Target, a C-type lectin domain-containing protein from Strongyloidea (possibly a single domain of it): MGLIHYIITLIVASTALDSNCGRCPCSWKYFEVTDACYKRFERPRSFDDAESRCRVFGGHLTSIHSFMENDFIGKIAENGTFTNKTDRLTWIGLKRKQKSDQWTWTDGSPYGYNKWAGHPENKTQEKCAQMVSTFTKKHEIVFKGLWHDANCKSNATYFICKKKA

Starting design, a 77-residue minibinder: QERSQEYYENQAQEKLEKLLKKKYPKLPGKIILKILQKAKAKGLLKLGKEELNENHPAFKKVMAFIEEEIKKYEASQ

Structure prediction before any mutation:
């Protein structure tokens, strides 16, 4: 078995393990409106650990700039289904540093659009944003995709990475 | 009131995104967002602390702007 045969075998094995489905890797979801790829991870992590994981994949924790994007991300956070009473907490890439009144996206995009469930308060503490989803409201599941501020060092069960397609 | 002007602008953007998706189902979503970005830059989504609805004085203004931008886009296709 010659060297060239080994090299070809390694190249084929590598490409067989890493495939695209259109503009995104197959395990990532494409959104035409943003021309970006999104993936949810189920791994309890702090905000900074989750951001570091997204960077390994060439992205960041997701930014959100419109209702259409928020709705799309919310469906990924819910895996396309409604949940019962249990909230699902998912890191998104929004952070406010200690003693700052400015929220910033980890991908550097400008902050403007938001879907806060309530007014974030206590501007003296470092805070990070989680998307919370649904609750049951008398025989009807209400999907909200609302944002909640949280301690950046707490764990969220999920996080969503975003990268350019 | 706890709601800011930013809150009402975001609500107006959301209502317009939903309306335009329904009224113009063949219009690409990224074009909708570009048009709304232009409308926001012109101050057309600044409603003070009021919700946007069909009765709001600014509604006709912002829709006229949006419809003109849609016509420009369609003519360029």

The site on the target comprised helical Phe67 and Met68 plus loop residues Glu32, Val33, His65, Ser66, Gly112 to Lys115 and His119. The binder faced it with helix 1, which held Asn10 through Lys21, and helix 2, which held Gly29 through Leu33. Every structure and outcome here was computed, and none was tested experimentally.

The first design, p.Asn10Thr/p.Lys21Met, had a higher predicted affinity than the starting design. Thr10 lay against the target's Tyr113, as Asn10 had. Lys21 had touched only the target's Met68, whereas Met21 also reached Phe67. A flexible, uncharged side chain plausibly suited that hydrophobic pair, though neither mutation was tested alone. Both were carried into the running best.

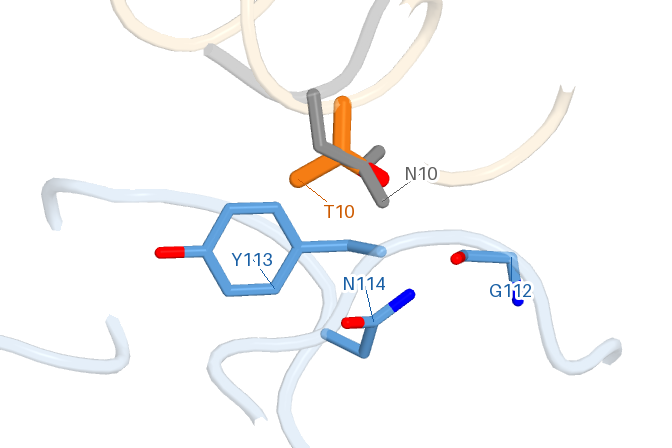
The p.Asn10Thr mutation beside target Gly112, Tyr113 and Asn114, with the old side chain gray, the new one orange and target residues blue. Throughout, dashed lines are the polar contacts of just the one model drawn; the text goes by what most predictions agree on, which may be fewer bonds.

With p.Glu17Asp/p.Met21Ala introduced, predicted affinity fell sharply. Glu17 had rested against the target's Ser66, Phe67 and Met68 and hydrogen-bonded to the backbone of the latter two, while Met21 covered those same two residues. The shortened variant could not be placed reliably. Asp may have been unable to reach the backbone, and Ala offered little hydrophobic surface.

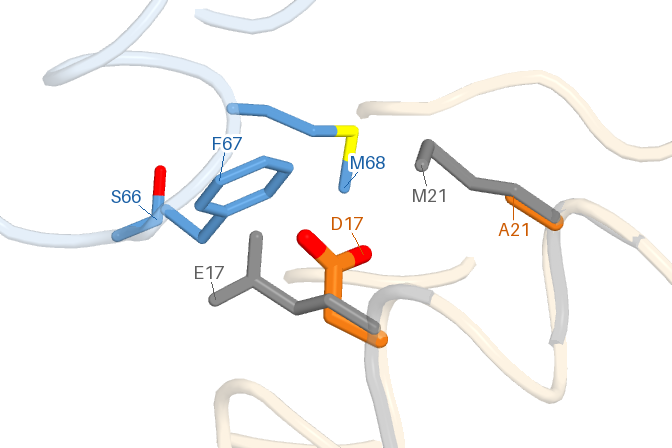
The p.Glu17Asp/p.Met21Ala variant laid onto the earlier pose, with target Ser66, Phe67 and Met68.

Against the target, p.Lys18Ile was predicted to perform worse than the running best. Ile18 still touched the target's Phe67, as Lys18 had, but a backbone hydrogen bond between binder Glu2 and target His119 disappeared. The local contacts did not explain the drop, although it showed that extra hydrophobicity beside Phe67 was no guarantee of a gain.

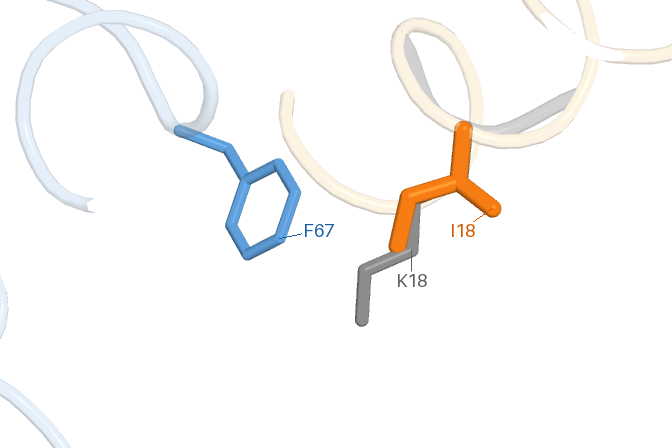
The p.Lys18Ile mutation beside target Phe67.

The pair p.Lys15Phe/p.Leu33Met favored complex formation in the prediction, and both mutations were kept. Binder position 15, in helix 1, had no consistent target contact before or after. Met33 retained Leu33's contacts with the target's Ser66 and Met68 but let go of Val33, and binder Gln1 lost its contact with His119. Unbranched Met may have fitted more comfortably, but the contacts gave no clear reason for the gain.

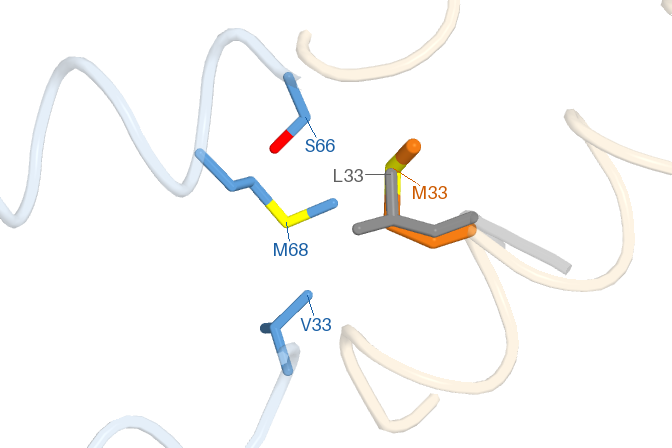
The p.Leu33Met mutation with target Val33, Ser66 and Met68.

In terms of modelled binding, p.Glu2Asp/p.Gln13Ala made the binder far inferior to the running best. Glu2, in the N-terminal loop, had only grazed the target's His119, while Gln13 had hydrogen-bonded to the backbone of His65. No dependable binding geometry emerged. Ala has no side-chain group to make that bond, so it seemed the likelier cause.

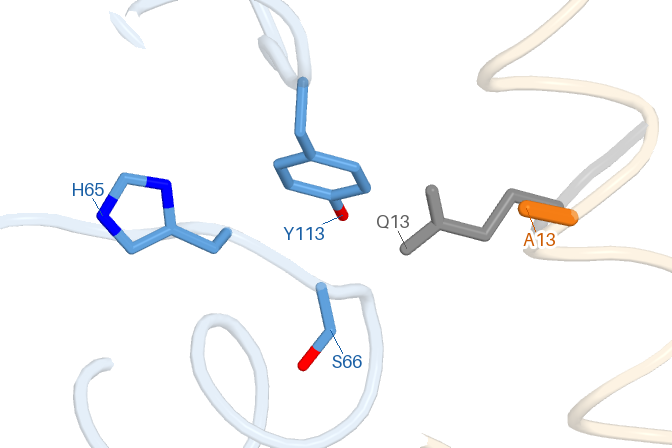
The p.Gln13Ala mutation, laid onto the earlier pose, with target His65, Ser66 and Tyr113.

Next came p.Gln13Glu/p.Lys30Ser, which greatly diminished predicted binding. Gln13 had been bonded to the target's His65 backbone and Lys30 had leaned on Val33, but the variant's position was too uncertain to assign contacts. Glu is nearly the shape of Gln, yet it is charged and lacks the amide hydrogen donor, which would matter if the partner was a backbone carbonyl.

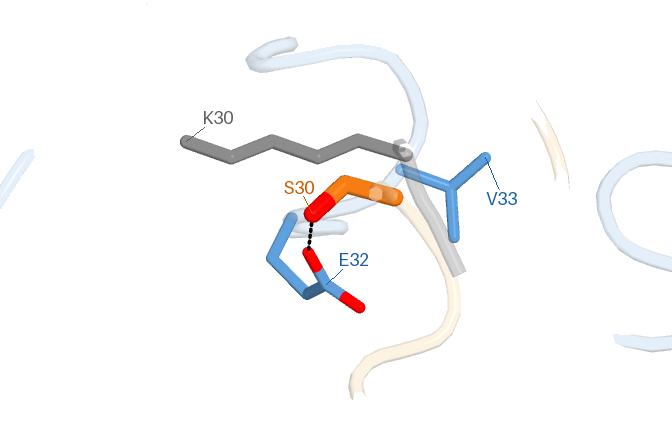
The p.Lys30Ser mutation near target Glu32 and Val33.

The computed affinity of the p.Glu14Tyr/p.Ile32Val variant was much lower than that of the running best. Glu14 had touched the target's Phe67 and formed a salt bridge with Lys115, and Ile32 had met Met68. The variant found no convincing placement. Tyr removed the negative charge and added bulk, while Val shortened a hydrophobic side chain, so either could have been responsible.

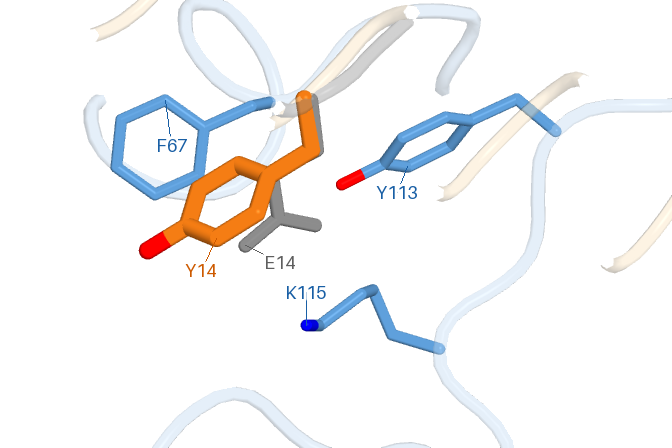
The p.Glu14Tyr mutation, laid onto the earlier pose, with target Phe67, Tyr113 and Lys115.

With p.Gln13Thr/p.Gly29Asn in place, modelled affinity dropped steeply, and the binder's orientation was left unresolved. Thr was probably too short to reproduce Gln13's bond to the target's His65 backbone. Gly29 had just brushed the target's Val33 and Met68, so adding a side chain there may also have caused crowding.

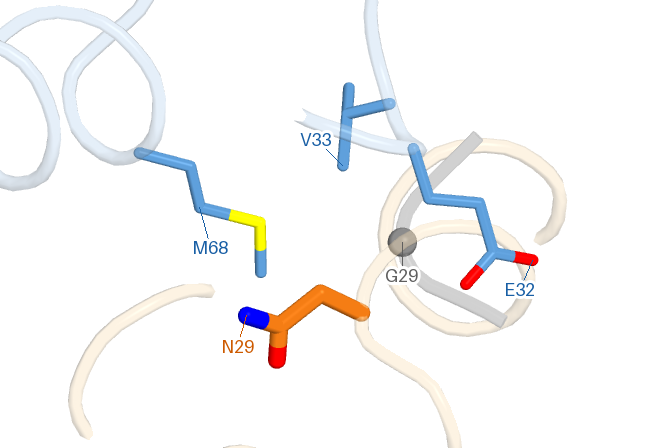
The p.Gly29Asn mutation near target Glu32, Val33 and Met68.

The p.Glu14Asp variant was predicted to perform better against the target than the running best. Asp14 kept Glu14's contact with the target's Phe67 and its salt bridge to Lys115, and added both packing and a hydrogen bond with Tyr113. Elsewhere, binder Glu6 now met Gly112 and Gln13 met Tyr113. The same charge on a side chain one methylene shorter apparently let helix 1 settle closer to this loop. Asp14 was carried forward.

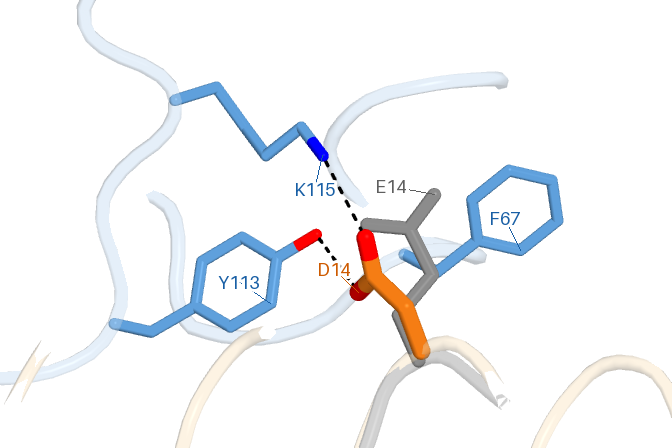
The p.Glu14Asp mutation with target Phe67, Tyr113 and Lys115.

The combination p.Gln1Lys/p.Lys30Ser left predicted complex formation about the same and was not adopted. Binder residue 1, in the N-terminal loop, only skimmed the target's His119 either way. Ser30 preserved the contact with Val33 and added a hydrogen bond to Glu32, without evident benefit. Its tolerance here pointed to Glu13 as the trouble in the earlier Ser30 design, although the backgrounds differed.

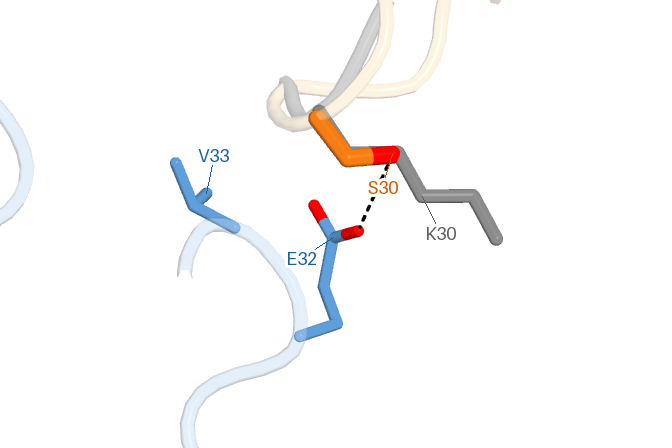
The p.Lys30Ser mutation with target Glu32 and Val33.

For binding the target, p.Thr10Glu/p.Lys18Ile was computed to be far inferior to the running best, with no trustworthy arrangement of the complex. By then Thr10 both lay on the target's Tyr113 and hydrogen-bonded to the Asn114 backbone, while Lys18 still touched Phe67. Ile18 alone had been a smaller setback, suggesting that long, charged Glu10 added harm where a compact polar residue had fitted.

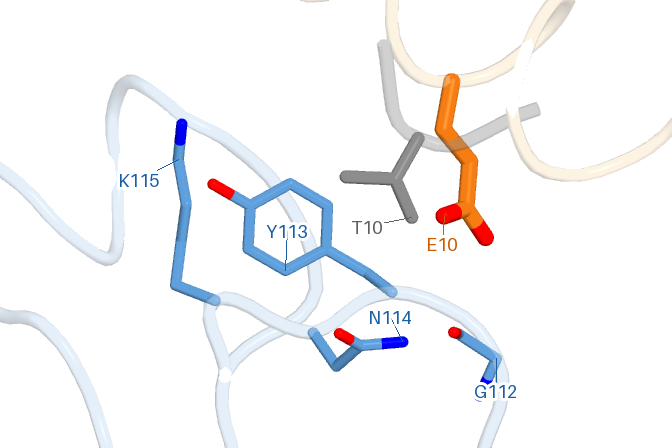
The p.Thr10Glu mutation near target Gly112, Tyr113, Asn114 and Lys115.

Then p.Glu17Leu was examined on its own, and predicted binding was severely diminished. Where Glu17 had nestled against the target's Ser66, Phe67 and Met68, the Leu variant had no well-defined position. Leu might seem a natural partner for Phe and Met, but its side chain cannot hydrogen-bond. A carboxylate can accept bonds from exposed backbone NH groups, and that was probably what this spot needed.

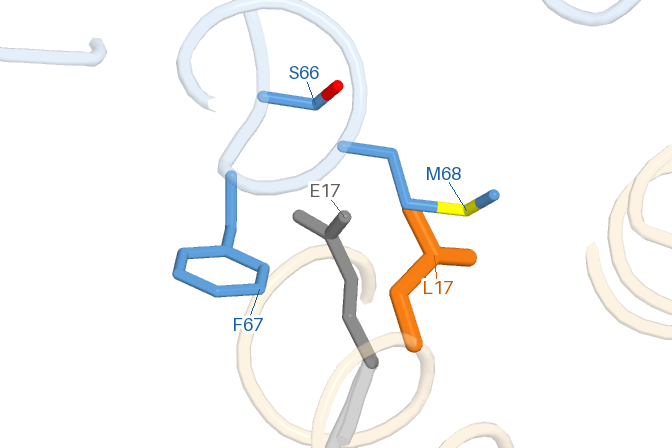
The p.Glu17Leu mutation with target Ser66, Phe67 and Met68.

The p.Glu2Asp/p.Tyr7Leu variant's predicted affinity was lower than that of the running best. Glu2 and helix 1's Tyr7 had lightly touched the target's His119 and Asn114, respectively, and neither replacement held a contact. Binder Arg3 picked up His119, but Glu6 left Gly112 and Thr10 lost its bond to the Asn114 backbone, suggesting that this end of the helix had shifted. Since the complex still formed in the model with Asp2, the earlier collapse looked more attributable to Ala13.

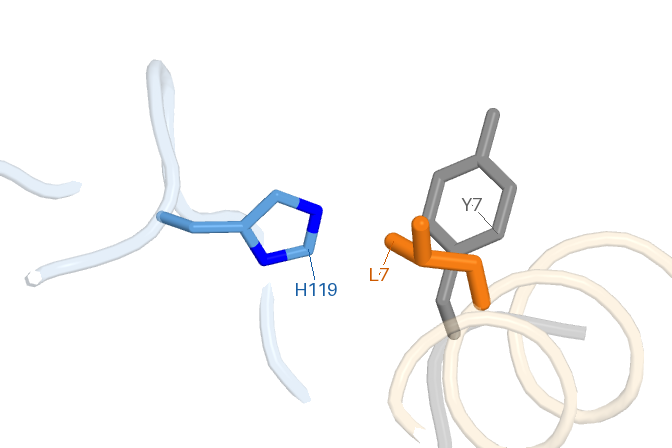
The p.Tyr7Leu mutation, with target His119.

On introducing p.Gln13Leu/p.Glu17Lys, computed affinity plunged, and the binder could not be docked with any certainty. Gln13 had bonded to the target's His65 backbone and touched Tyr113, and Glu17 had bonded to the backbone of Phe67 and Met68. Leu offered no polar group, and Lys replaced an acceptor with a positively charged donor, so both anchors were presumably lost.

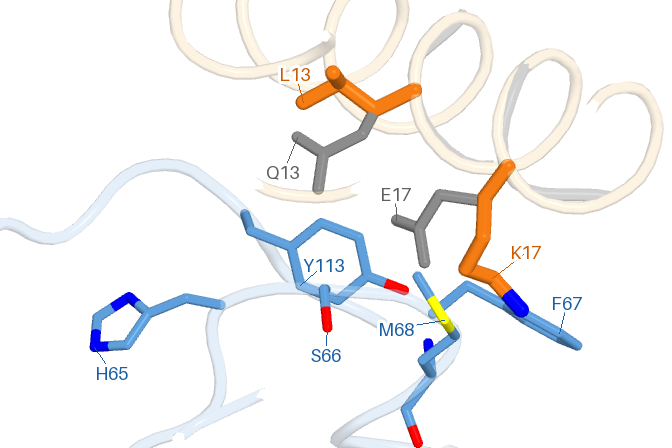
The p.Gln13Leu/p.Glu17Lys variant laid onto the earlier pose, with target His65, Ser66, Phe67, Met68 and Tyr113.

The p.Glu17Ala/p.Met21Phe variant was predicted to perform far worse than the running best, and its placement was unreliable. Ala removed the carboxylate that had bonded to the target's Phe67 and Met68 backbone, while Phe put a rigid ring where Met21 had covered those residues. Losing Glu17 could have accounted for the result by itself, so little was learned about Phe21.

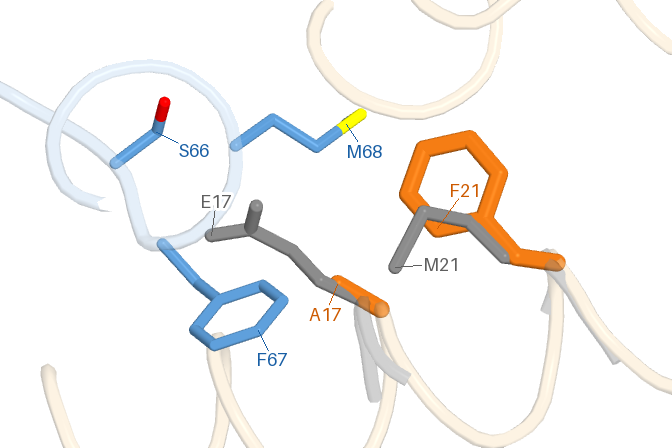
The p.Glu17Ala/p.Met21Phe variant laid onto the earlier pose, with target Ser66, Phe67 and Met68.

The best design overall carried p.Asn10Thr/p.Glu14Asp/p.Lys15Phe/p.Lys21Met/p.Leu33Met. It had a confidently modelled interface and was predicted to bind far better than the starting design.

Final sequence: QERSQEYYETQAQDFLEKLLMKKYPKLPGKIIMKILQKAKAKGLLKLGKEELNENHPAFKKVMAFIEEEIKKYEASQ

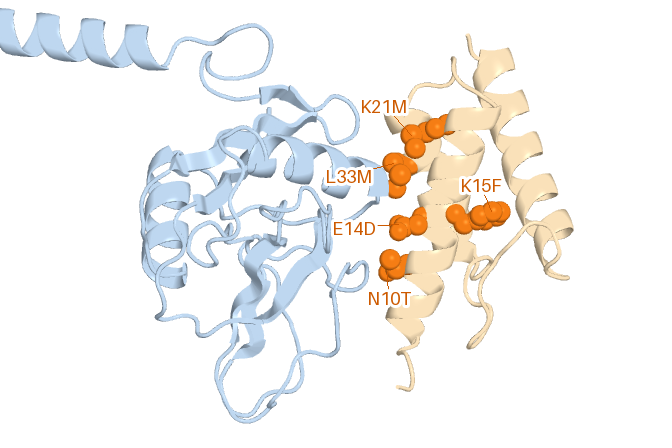
The whole final complex, with the target pale blue, the binder pale orange and side chains differing from the start as orange spheres.

The predictions favored a binder anchored by precisely sized polar side chains on helix 1. These were Glu17 for the backbone of target Phe67 and Met68, Gln13 for the His65 backbone, Asp14 for Tyr113 and Lys115, and compact Thr10 for Tyr113 and the Asn114 backbone. Around them, binder Met21, Ile32 and Met33 gave hydrophobic cover to target Met68, with Met21 and Lys18 also meeting Phe67. Of the retained mutations, only Asp14 earned its credit alone, and binder positions 1 and 30 appeared tolerant.

Above all, the predictions argued against replacing Glu17 or Gln13, even with close chemical relatives. Every design that did so fared far worse, although only Leu17 was tested in isolation. Ile18 was also disfavored, as were, on less direct evidence, Glu10, Tyr14 and the pairing of Asp2 with Leu7.